Q: The target is a cyanobacterial protein of the TIGR03792 family: MVIEFLRIEVTAQYREQYLQLDREIWTTALAKCPGFISKEVLLNPNKPAEVILIIRWASREEWKSTSCQLLAEVEAQFALATGSIHHQIIESVEYQVIAQ

The starting antibody Fv, numbered sequentially along each chain, is: VH: QVQLVQSGAEVKKPGASVKVSCKASGYTSTLLNANWMRQAPGQGLEWMGWIISVGDLKKYADKFQGRVTFTLDTSISTAYMELSRLRSDDTAVYYCARLRNSRSDFKSYWGQGTLVTVSS VL: DVVMTQSPLSLPVTLGQPASISCRSSQSLLESDGNADLHWYLQKPGQSPQLLIYKVSNRASGVPDRFSGSGSGTDFTLKISRVEAEDVGVYYCMQLQLGTFTFGQGTKLEIK

Computed backbone of the complex, before any changes:
């Protein structure tokens, strides 16, 4: 199992609207991808312009098997829907989950 | 670069349904999303909604909710819009478009339009 | 729902004279870096709409510099510094907000 960690900067005034669109578009699309397990959204109460996404995948191979063109189309629709809401991935990290 | 080609004009009676097709062609032939608009004679443009193939994502404008259905067949790069329970005020040119938005840019590619006439 | 209201709806103009088209939204549009997702289209007679100005003030590729856009909040303007015969058609503003699109009613520009 691998975790995709994303730190996102978003205009604080519109963070709630951003998260609604993220759920409707990105989370819905990811739920159809091979190997997708779950997605968690983390908010730091001291950082109103930050969103952290924790995405769990069954394997790196399944995560990386998704067509780049299909993901680009989801991103294009998401960008169209968010419009003027500033948002940017400022950190993107992969973690392996080790059993304890 | 991307060319969107729509199905031909149709004449329908009130209460019928119509299904308009929109096919991507050219050297980039895969159609993974479409937006739909219409324009009644002598009137302005009206957005009907969009569809994207990944995750079966669709959004219908409130006015058309319950009467319109979008489908997308990626194997033949074709989007479809079906409007049911047609009324005379559904007479319009129907457009498909592919829209792209980024922080610094916005692009649109439109089909040629399909005239649907609803008359008794 | 956001309603976009254009004025005037009919705009006869003498060749070489300036033209101005107003677009007003029923609610303040979302802005990032001072730019809303407010776009202008030109539909020439017998053609599909074509993008003219995007994100309030940016000219689309191939659009002459006599076209300019401005505005914020609820009030947006398209200006043509010198109208030419090729500028004839119907101008639409369009907004994109929260996954929905709304067009203005259109402004028909004609040479008088």
């Amino acid at each position: 199992m691998v975790i995709e960690f994303l730190r996102i900067e978003v205009t604080a005034q519109y963070r709630e609207q951003y998260l609604q669109l993220d759920r409707e578009i990105w989370t819905t699309a990811l739920a159809k991808c091979p190997g997708f397990i779950s997605k968690e959204v983390l908010l730091n109460p001291n950082k109103p312009a930050e969103v952290i996404l924790i995405i769990r995948w069954a394997s790196r191979e399944e995560w990386k098997s998704t067509s780049c063109q299909l993901l680009a189309e989801v991103e294009a629709q998401f960008a169209l829907a968010t419009g003027s809401i500033h948002h940017q991935i400022i950190e993107s990290v992969e973690y392996q989950v080790i059993a304890q | 670069q991307v060319q969107l080609v729509q199905s031909g004009a149709e004449v329908k009676k009130p209460g019928a349904s119509v299904k308009v097709s929109c096919k991507a062609s050219g050297y980039t032939s895969t159609l993974l999303n479409a937006n739909w608009m219409r324009q009644a004679p002598g009137q302005g443009l009206e957005w009907m909604g969009w569809i994207i193939s990944v995750g079966d994502l669709k959004k219908y404008a409130d006015k058309f909710q319950g009467r319109v259905t979008f489908t997308l067949d990626t194997s033949i790069s074709t989007a479809y819009m079906e409007l049911s329970r047609l009324r005379s005020d559904d007479t319009a040119v129907y457009y498909c478009a592919r829209l792209r938005n980024s922080r610094s840019d916005f692009k649109s590619y439109w089909g040629q339009g399909t005239l649907v006439t609803v008359s008794s | 729902d956001v309603v976009m209201t254009q004025s005037p709806l009919s705009l006869p103009v003498t060749l070489g004279q300036p033209a101005s088209i107003s677009c007003r939204s029923s609610q303040s549009l979302l802005e990032s870096d001072g730019n809303a997702d407010l776009h202008w289209y030109l539909q020439k007679p017998g053609q599909s709409p074509q993008l003219l100005i995007y994100k309030v003030s940016n000219r689309a590729s191939g659009v002459p510099d006599r076209f300019s856009g401005s505005g914020s909040g609820t009030d947006f303007t398209l200006k043509i510094s010198r109208v030419e015969a090729e500028d004839v058609g119907v101008y639409y503003c369009m907004q994109l907000q929260l996954g929905t699109f709304t067009f203005g009613q259109g402004t028909k520009l004609e040479i008088k």

A: All structures and outcomes here are predicted, and none is measured.

Q: What does VH Ile52Trp/Val54Tyr do?

A: Computed binding is about unchanged, so the starting design remains the incumbent. In CDR-H2, Trp52 keeps isoleucine's contacts with target Val74 and Gln77 and adds Ile25. Tyr54 holds target Ala29 and Leu70 but loses Val74, and VH Leu57 leaves target Thr28. The larger rings seem only to trade one contact for another.

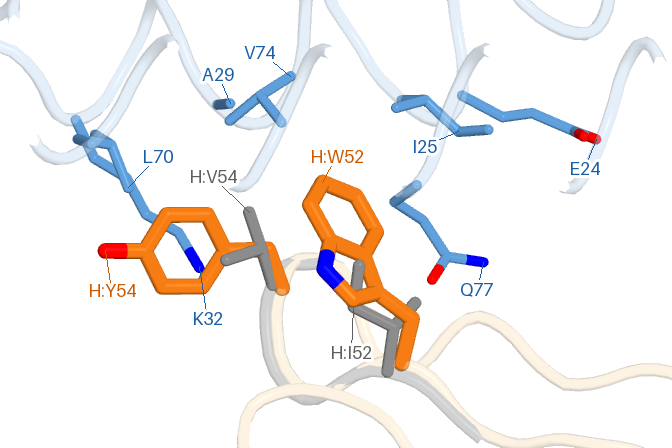
VH Ile52Trp/Val54Tyr, with old side chains in gray laid onto the new pose, new ones in orange, and target residues including Ile25, Val74 and Gln77 in blue. Dashes in these pictures mark polar contacts in a single prediction; a bond that most other predictions lack is treated as absent in the text.

Q: How about VH Arg103Lys with VL Gln97Leu?

A: This design is predicted to bind more tightly and becomes the incumbent. VL Gln97 only grazes target Ala81, whereas leucine rests against target Ser84. VH Arg103 has no lasting contact, and lysine just brushes target His87 and Gln88.

The binder also shifts. VH Asn33, Trp50 and Ile52 gain target Leu80, Ala81 and Ile25, respectively, while VH Val54 and Leu57 lose some packing. The benefit may come from this new seating, and neither mutation can be credited alone.

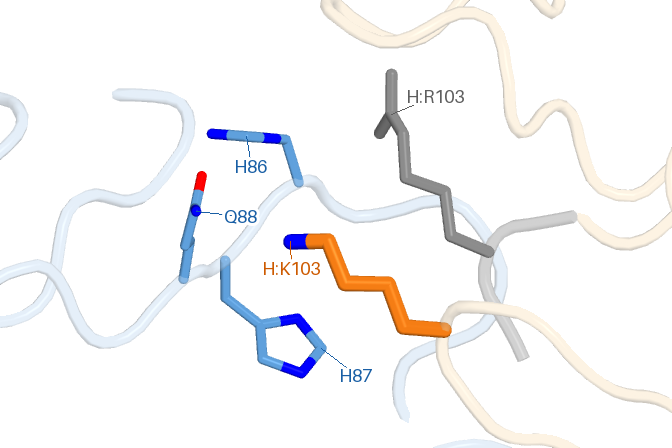
VH Arg103Lys beside target His86, His87 and Gln88.

Q: And VH Asn101Ile with VL Glu31Tyr?

A: The calculation has no clear preference, and the incumbent stays. VL Tyr31 turns glutamate's faint contact with target Ser84 into packing. However, VH Ile101 lacks asparagine's amide and loses the hydrogen bond to the backbone of target Ala79, while VH Asn33 and Leu99 come off target Leu80. These changes may cancel.

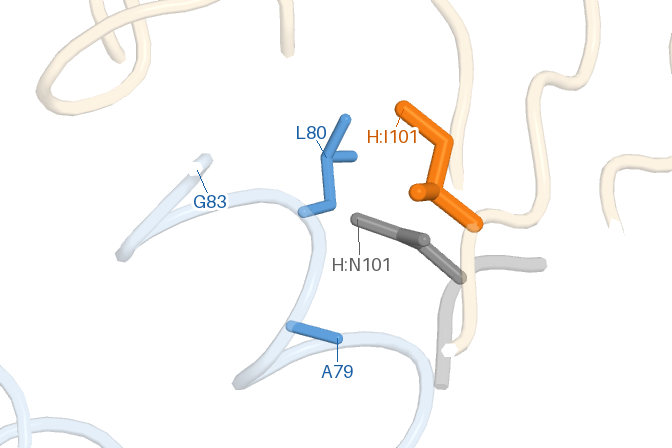
VH Asn101Ile near target Ala79, Leu80 and Gly83.

Q: What comes of VH Ile52Leu with VL Thr100Val?

A: It is a predicted gain, and both mutations carry forward. Their own contacts do not explain it: VH Leu52 meets target Ile25 and Gln77 just as isoleucine does, and neither residue at VL 100 engages the target steadily. The effect may be indirect, since VL Gln27 gains a hydrogen bond to target Tyr14, and VL Asp37 gains packing on target Gly83 and a backbone hydrogen bond to Ser84.

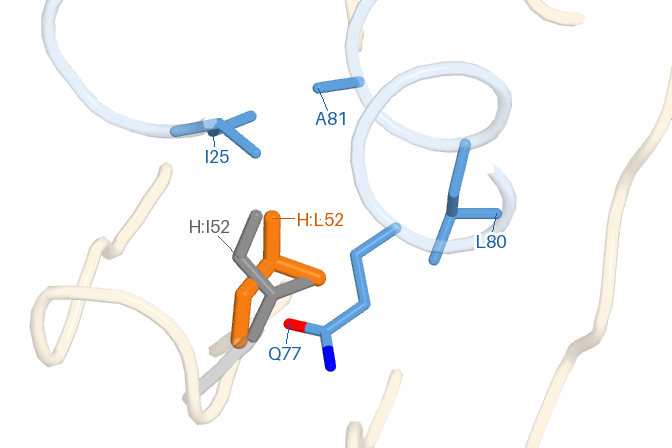
VH Ile52Leu among target Ile25, Gln77, Leu80 and Ala81.

Q: How does VH Asn33Leu/Val54Trp fare?

A: Computed binding goes down, so the pair is dropped. Leu33 lies against target Leu80, as asparagine does. Val54 by now contacts target Ile25, Thr28 and Gln77; tryptophan keeps Gln77 but exchanges the others for Ala29, Lys32, Leu70 and Val74. Meanwhile, VL Leu97 leaves target Tyr14, and VL Leu98 loses its backbone hydrogen bond with target Thr82. Making room for the ring may disturb CDR-L3.

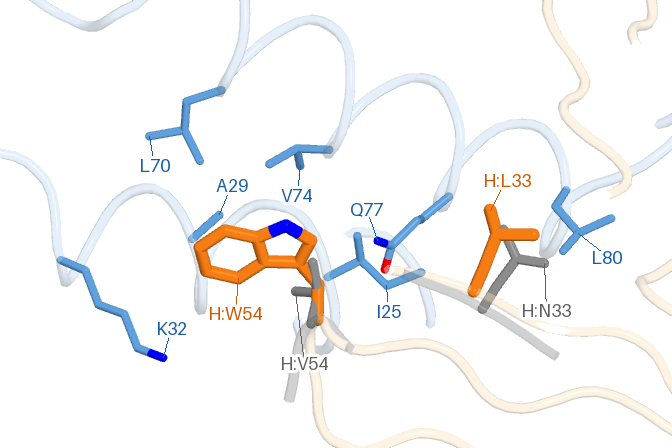
VH Asn33Leu/Val54Trp with target residues including Ala29, Leu70, Gln77 and Leu80.

Q: What about VH Val54Tyr with VL Leu98Tyr?

A: The pair is disfavored by the calculation, and the incumbent stands. VH Tyr54 gives up target Ile25 and Thr28 for Ala29 and Val74. VL Tyr98 reaches target Leu21 and hydrogen-bonds to Gln20, but loses leucine's contact with Tyr14. As in the previous trial, packing on target Ile25 and Tyr14 is lost, which may outweigh the additions.

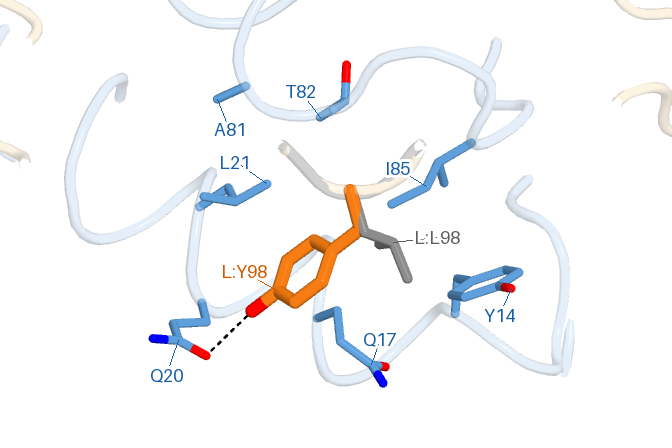
VL Leu98Tyr with target residues including Tyr14, Gln17, Gln20 and Leu21.

Q: What happens with VH Leu99Gly and VL Ala36Ile?

A: The design is predicted to bind much more weakly and is set aside. Glycine has no side chain to replace leucine against target Leu80, and VH Asn33 loses that residue too. Hydrogen bonds from VH Asn101 to target Ala79 and VL Gln27 to target Tyr14 also go, although VH Arg98 gains a salt bridge with target Glu73. VL Ile36 loses alanine's marginal contact with target Ser84. Uncovering the hydrophobic Leu80 is a plausible cause, though the trial does not isolate it.

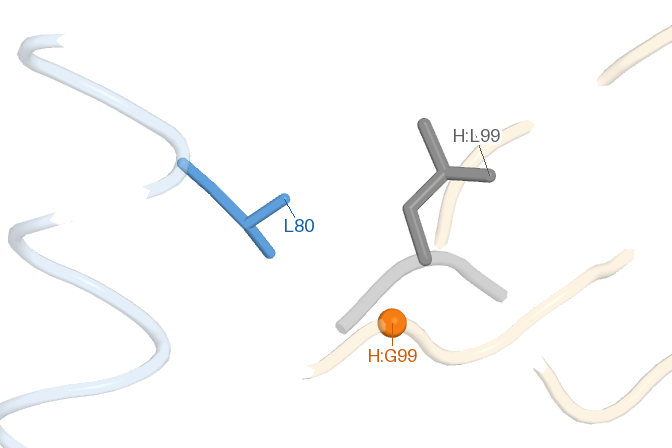
VH Leu99Gly beside target Leu80.

Q: And VH Leu32Ile/Arg100Trp?

A: Computed binding goes up, making this the incumbent. Arg100 forms a salt bridge with target Glu73 and touches Ala76, whereas tryptophan lies across Ala72, Glu73 and Ala76. Small alanines plausibly leave room on this helix for a broad ring. In CDR-H1, position 32 trades packing on target Glu73 for a backbone hydrogen bond to Gln77, which VH Leu31 now also contacts. Either mutation, or both, could supply the gain.

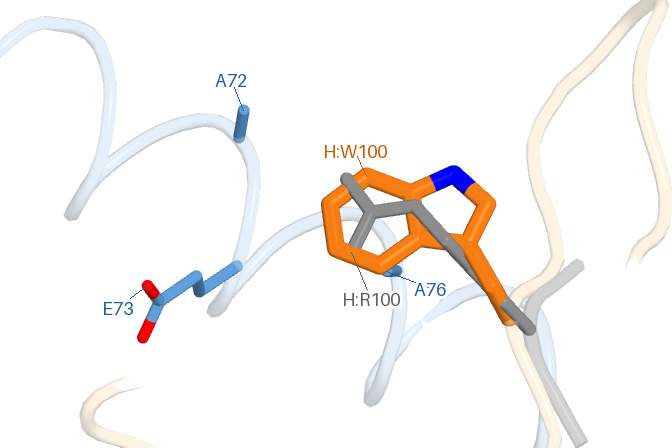
VH Arg100Trp with target Ala72, Glu73 and Ala76.

Q: What is the effect of VH Gly55Gln with VL Asp37Asn?

A: It is a predicted loss, so neither is kept. Locally, contacts grow: VH Gln55 settles against target Thr28, which glycine hardly reaches, and VL Asn37 keeps aspartate's contacts while adding a hydrogen bond to the backbone of target Gly83. The cost may lie elsewhere, as VH Leu31 loses packing on target Glu73 and Gln77, and VH Asn101 on target Leu80.

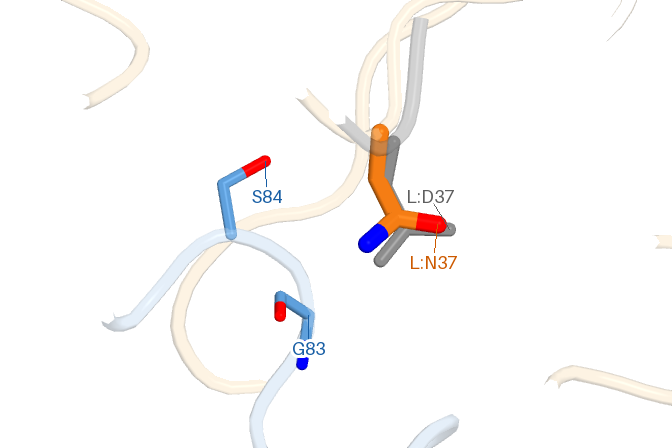
VL Asp37Asn beside target Gly83 and Ser84.

Q: What does the reversion VH Ile32Leu/Leu52Ile give?

A: This is expected to be a weaker binder, so Ile32 and Leu52 stay. Both positions keep their contacts with target Gln77, and Ile52 adds target Ile25, but VH Leu31 comes off Gln77. Since leucine and isoleucine differ only in branching, side-chain shape may affect how neighboring residues sit.

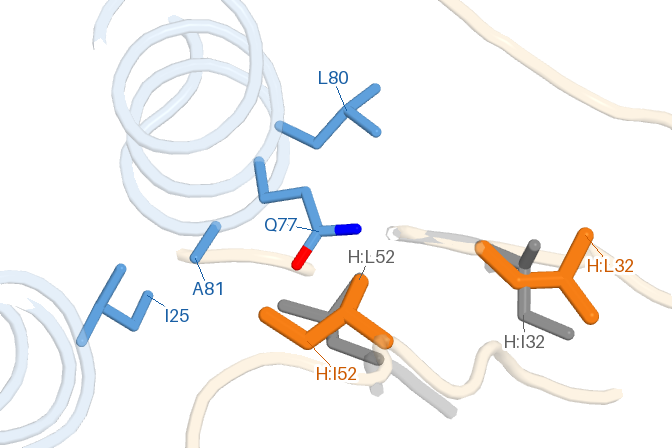
VH Ile32Leu/Leu52Ile with target Ile25, Gln77, Leu80 and Ala81.

Q: How about VH Leu31Tyr with VL Asp37Tyr?

A: The calculation disfavors it, and the incumbent holds. VH Tyr31 reaches target Leu70 but loses leucine's packing on Gln77 and its backbone hydrogen bond to Glu73. VL Tyr37 leans on target Ser84, without aspartate's backbone hydrogen bond to it or its contact with Gly83. VL Leu97 also leaves target Ile85. The rings may be too bulky for these close backbone approaches.

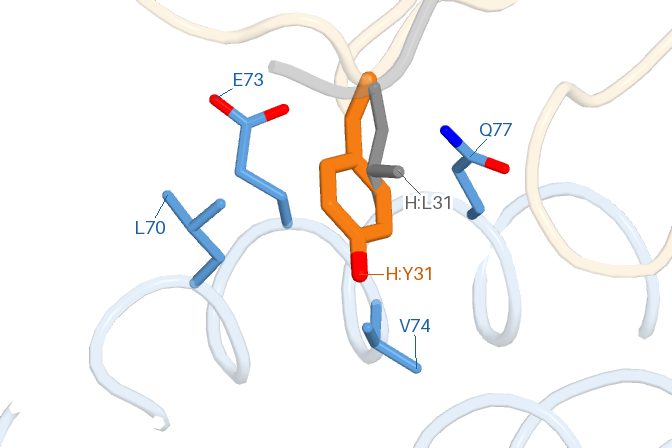
VH Leu31Tyr with target Leu70, Glu73, Val74 and Gln77.

Q: And VH Leu52Ile with VL Glu31Tyr?

A: Computed binding goes down, and both are discarded. VL Tyr31 rests on target Gly83 and Ser84, which glutamate only skims. VH Ile52 again adds target Ile25, and VH Leu31 again loses target Gln77. The repetition suggests that leucine suits VH 52 better, although a second mutation is present each time.

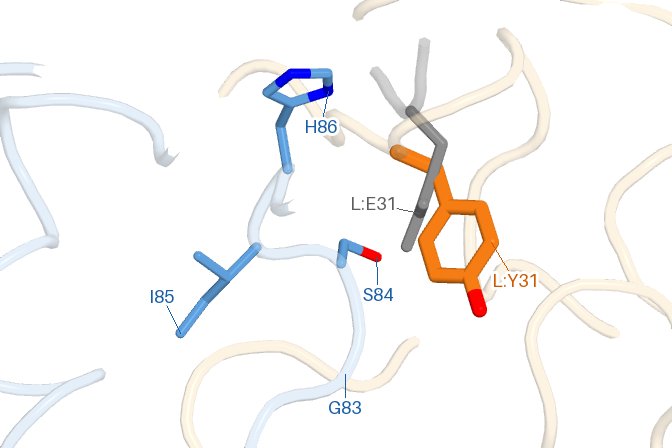
VL Glu31Tyr along target Gly83, Ser84, Ile85 and His86.

Q: What does VH Thr30Val/Val54Tyr do?

A: It brings a large predicted loss, leaving the incumbent in place. Val30 lacks the backbone hydrogen bond that threonine makes to target Glu73. Tyr54 contacts only target Val74, giving up Ile25 and both the packing and the backbone hydrogen bond at Gln77. VL Leu97 also loses target Ile85. Loosening two holds on one helix may explain the size of the drop.

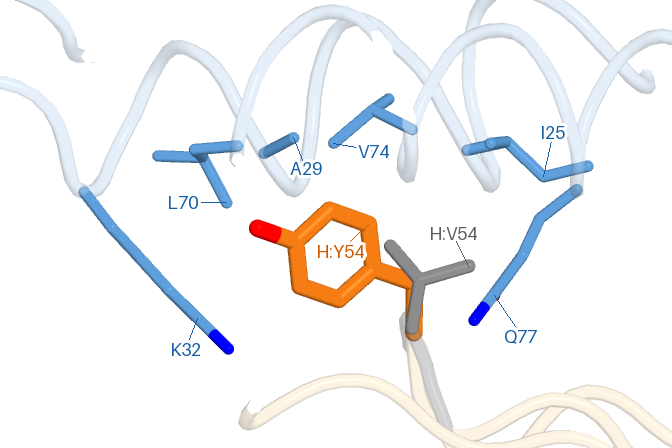
VH Val54Tyr with target residues including Ile25, Val74 and Gln77.

Q: How does VH Leu31Tyr with VL Gly99Met turn out?

A: It is predicted to bind more weakly and is not adopted. VL Met99 keeps glycine's backbone hydrogen bond with target Ala81 and adds packing there and on Leu21. But VH Tyr31 exchanges target Glu73 for Leu70, VH Trp100 leaves target Ala72 and Glu73, and VH Val54 loses its hydrogen bond to target Gln77. The added packing apparently fails to offset these losses along the helix.

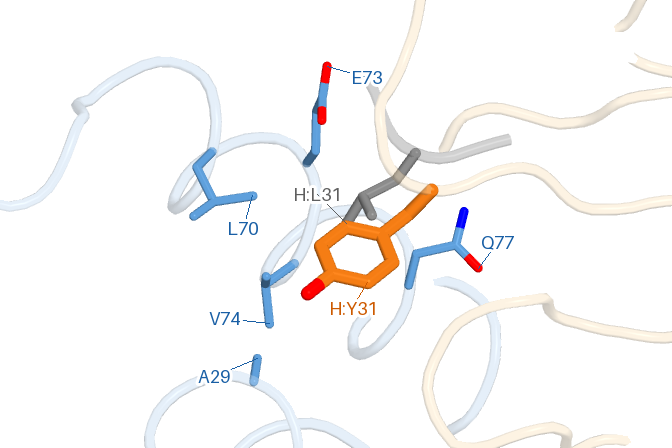
VH Leu31Tyr with target Ala29, Leu70, Glu73, Val74 and Gln77.

Q: What about VH Leu52His with VL Ser32Thr?

A: This is expected to be a far weaker binder, so the incumbent remains. VH His52 still meets target Gln77 and adds a hydrogen bond to the backbone of Glu73. However, VH Leu31 loses packing on both, and VH Asn33 leaves target Leu80. VL Thr32 only grazes target His86, where serine packs and hydrogen-bonds. A polar ring among the VH contacts, an extra methyl beside target His86, or both may be responsible.

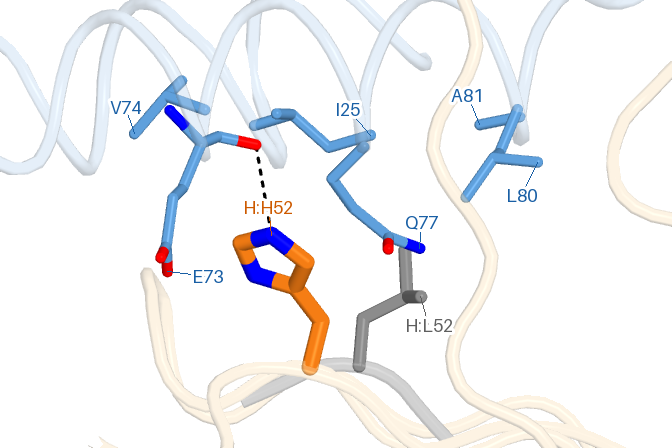
VH Leu52His with target residues including Glu73, Gln77 and Leu80.

Q: Which design is best overall?

A: The incumbent, carrying VH Leu32Ile/Ile52Leu/Arg100Trp/Arg103Lys and VL Gln97Leu/Thr100Val. It is predicted to bind far more tightly than the start, with moderate confidence in the modelled interface. Its sequence is: VH: QVQLVQSGAEVKKPGASVKVSCKASGYTSTLINANWMRQAPGQGLEWMGWILSVGDLKKYADKFQGRVTFTLDTSISTAYMELSRLRSDDTAVYYCARLWNSKSDFKSYWGQGTLVTVSS VL: DVVMTQSPLSLPVTLGQPASISCRSSQSLLESDGNADLHWYLQKPGQSPQLLIYKVSNRASGVPDRFSGSGSGTDFTLKISRVEAEDVGVYYCMQLLLGVFTFGQGTKLEIK

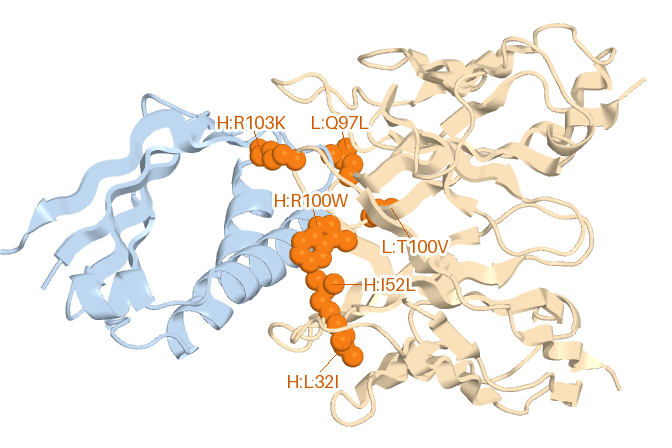
The final complex, with the target pale blue, the binder pale orange and side chains that differ from the start as orange spheres.

Q: What does this target want from a binder?

A: The predictions favor mostly nonpolar packing along the target helix from Ala72 to Ala81. That means aliphatic residues at VH 31, 52 and 54 around target Gln77, tryptophan at VH 100 over target Ala72 and Ala76, and leucine at VH 99 on target Leu80. Hydrogen bonds complete the fit, from VH backbone groups to target Glu73 and Gln77, and from VH Asn101 to target Ala79.

Around the adjoining loop, they favor leucines at VL 97 and 98 against target Tyr14 and Ile85, a small hydroxyl side chain at VL 32 for target His86, and backbone hydrogen bonds from CDR-L3 and VL Asp37 to target Ala81, Thr82 and Ser84.

Because the mutations come in pairs, these preferences are inferences. The calculation favors no tested design with an aromatic ring at VH 31, 52 or 54, or with glycine at VH 99. It generally favors preserving the established packing and backbone hydrogen bonds over gaining new contacts at their expense.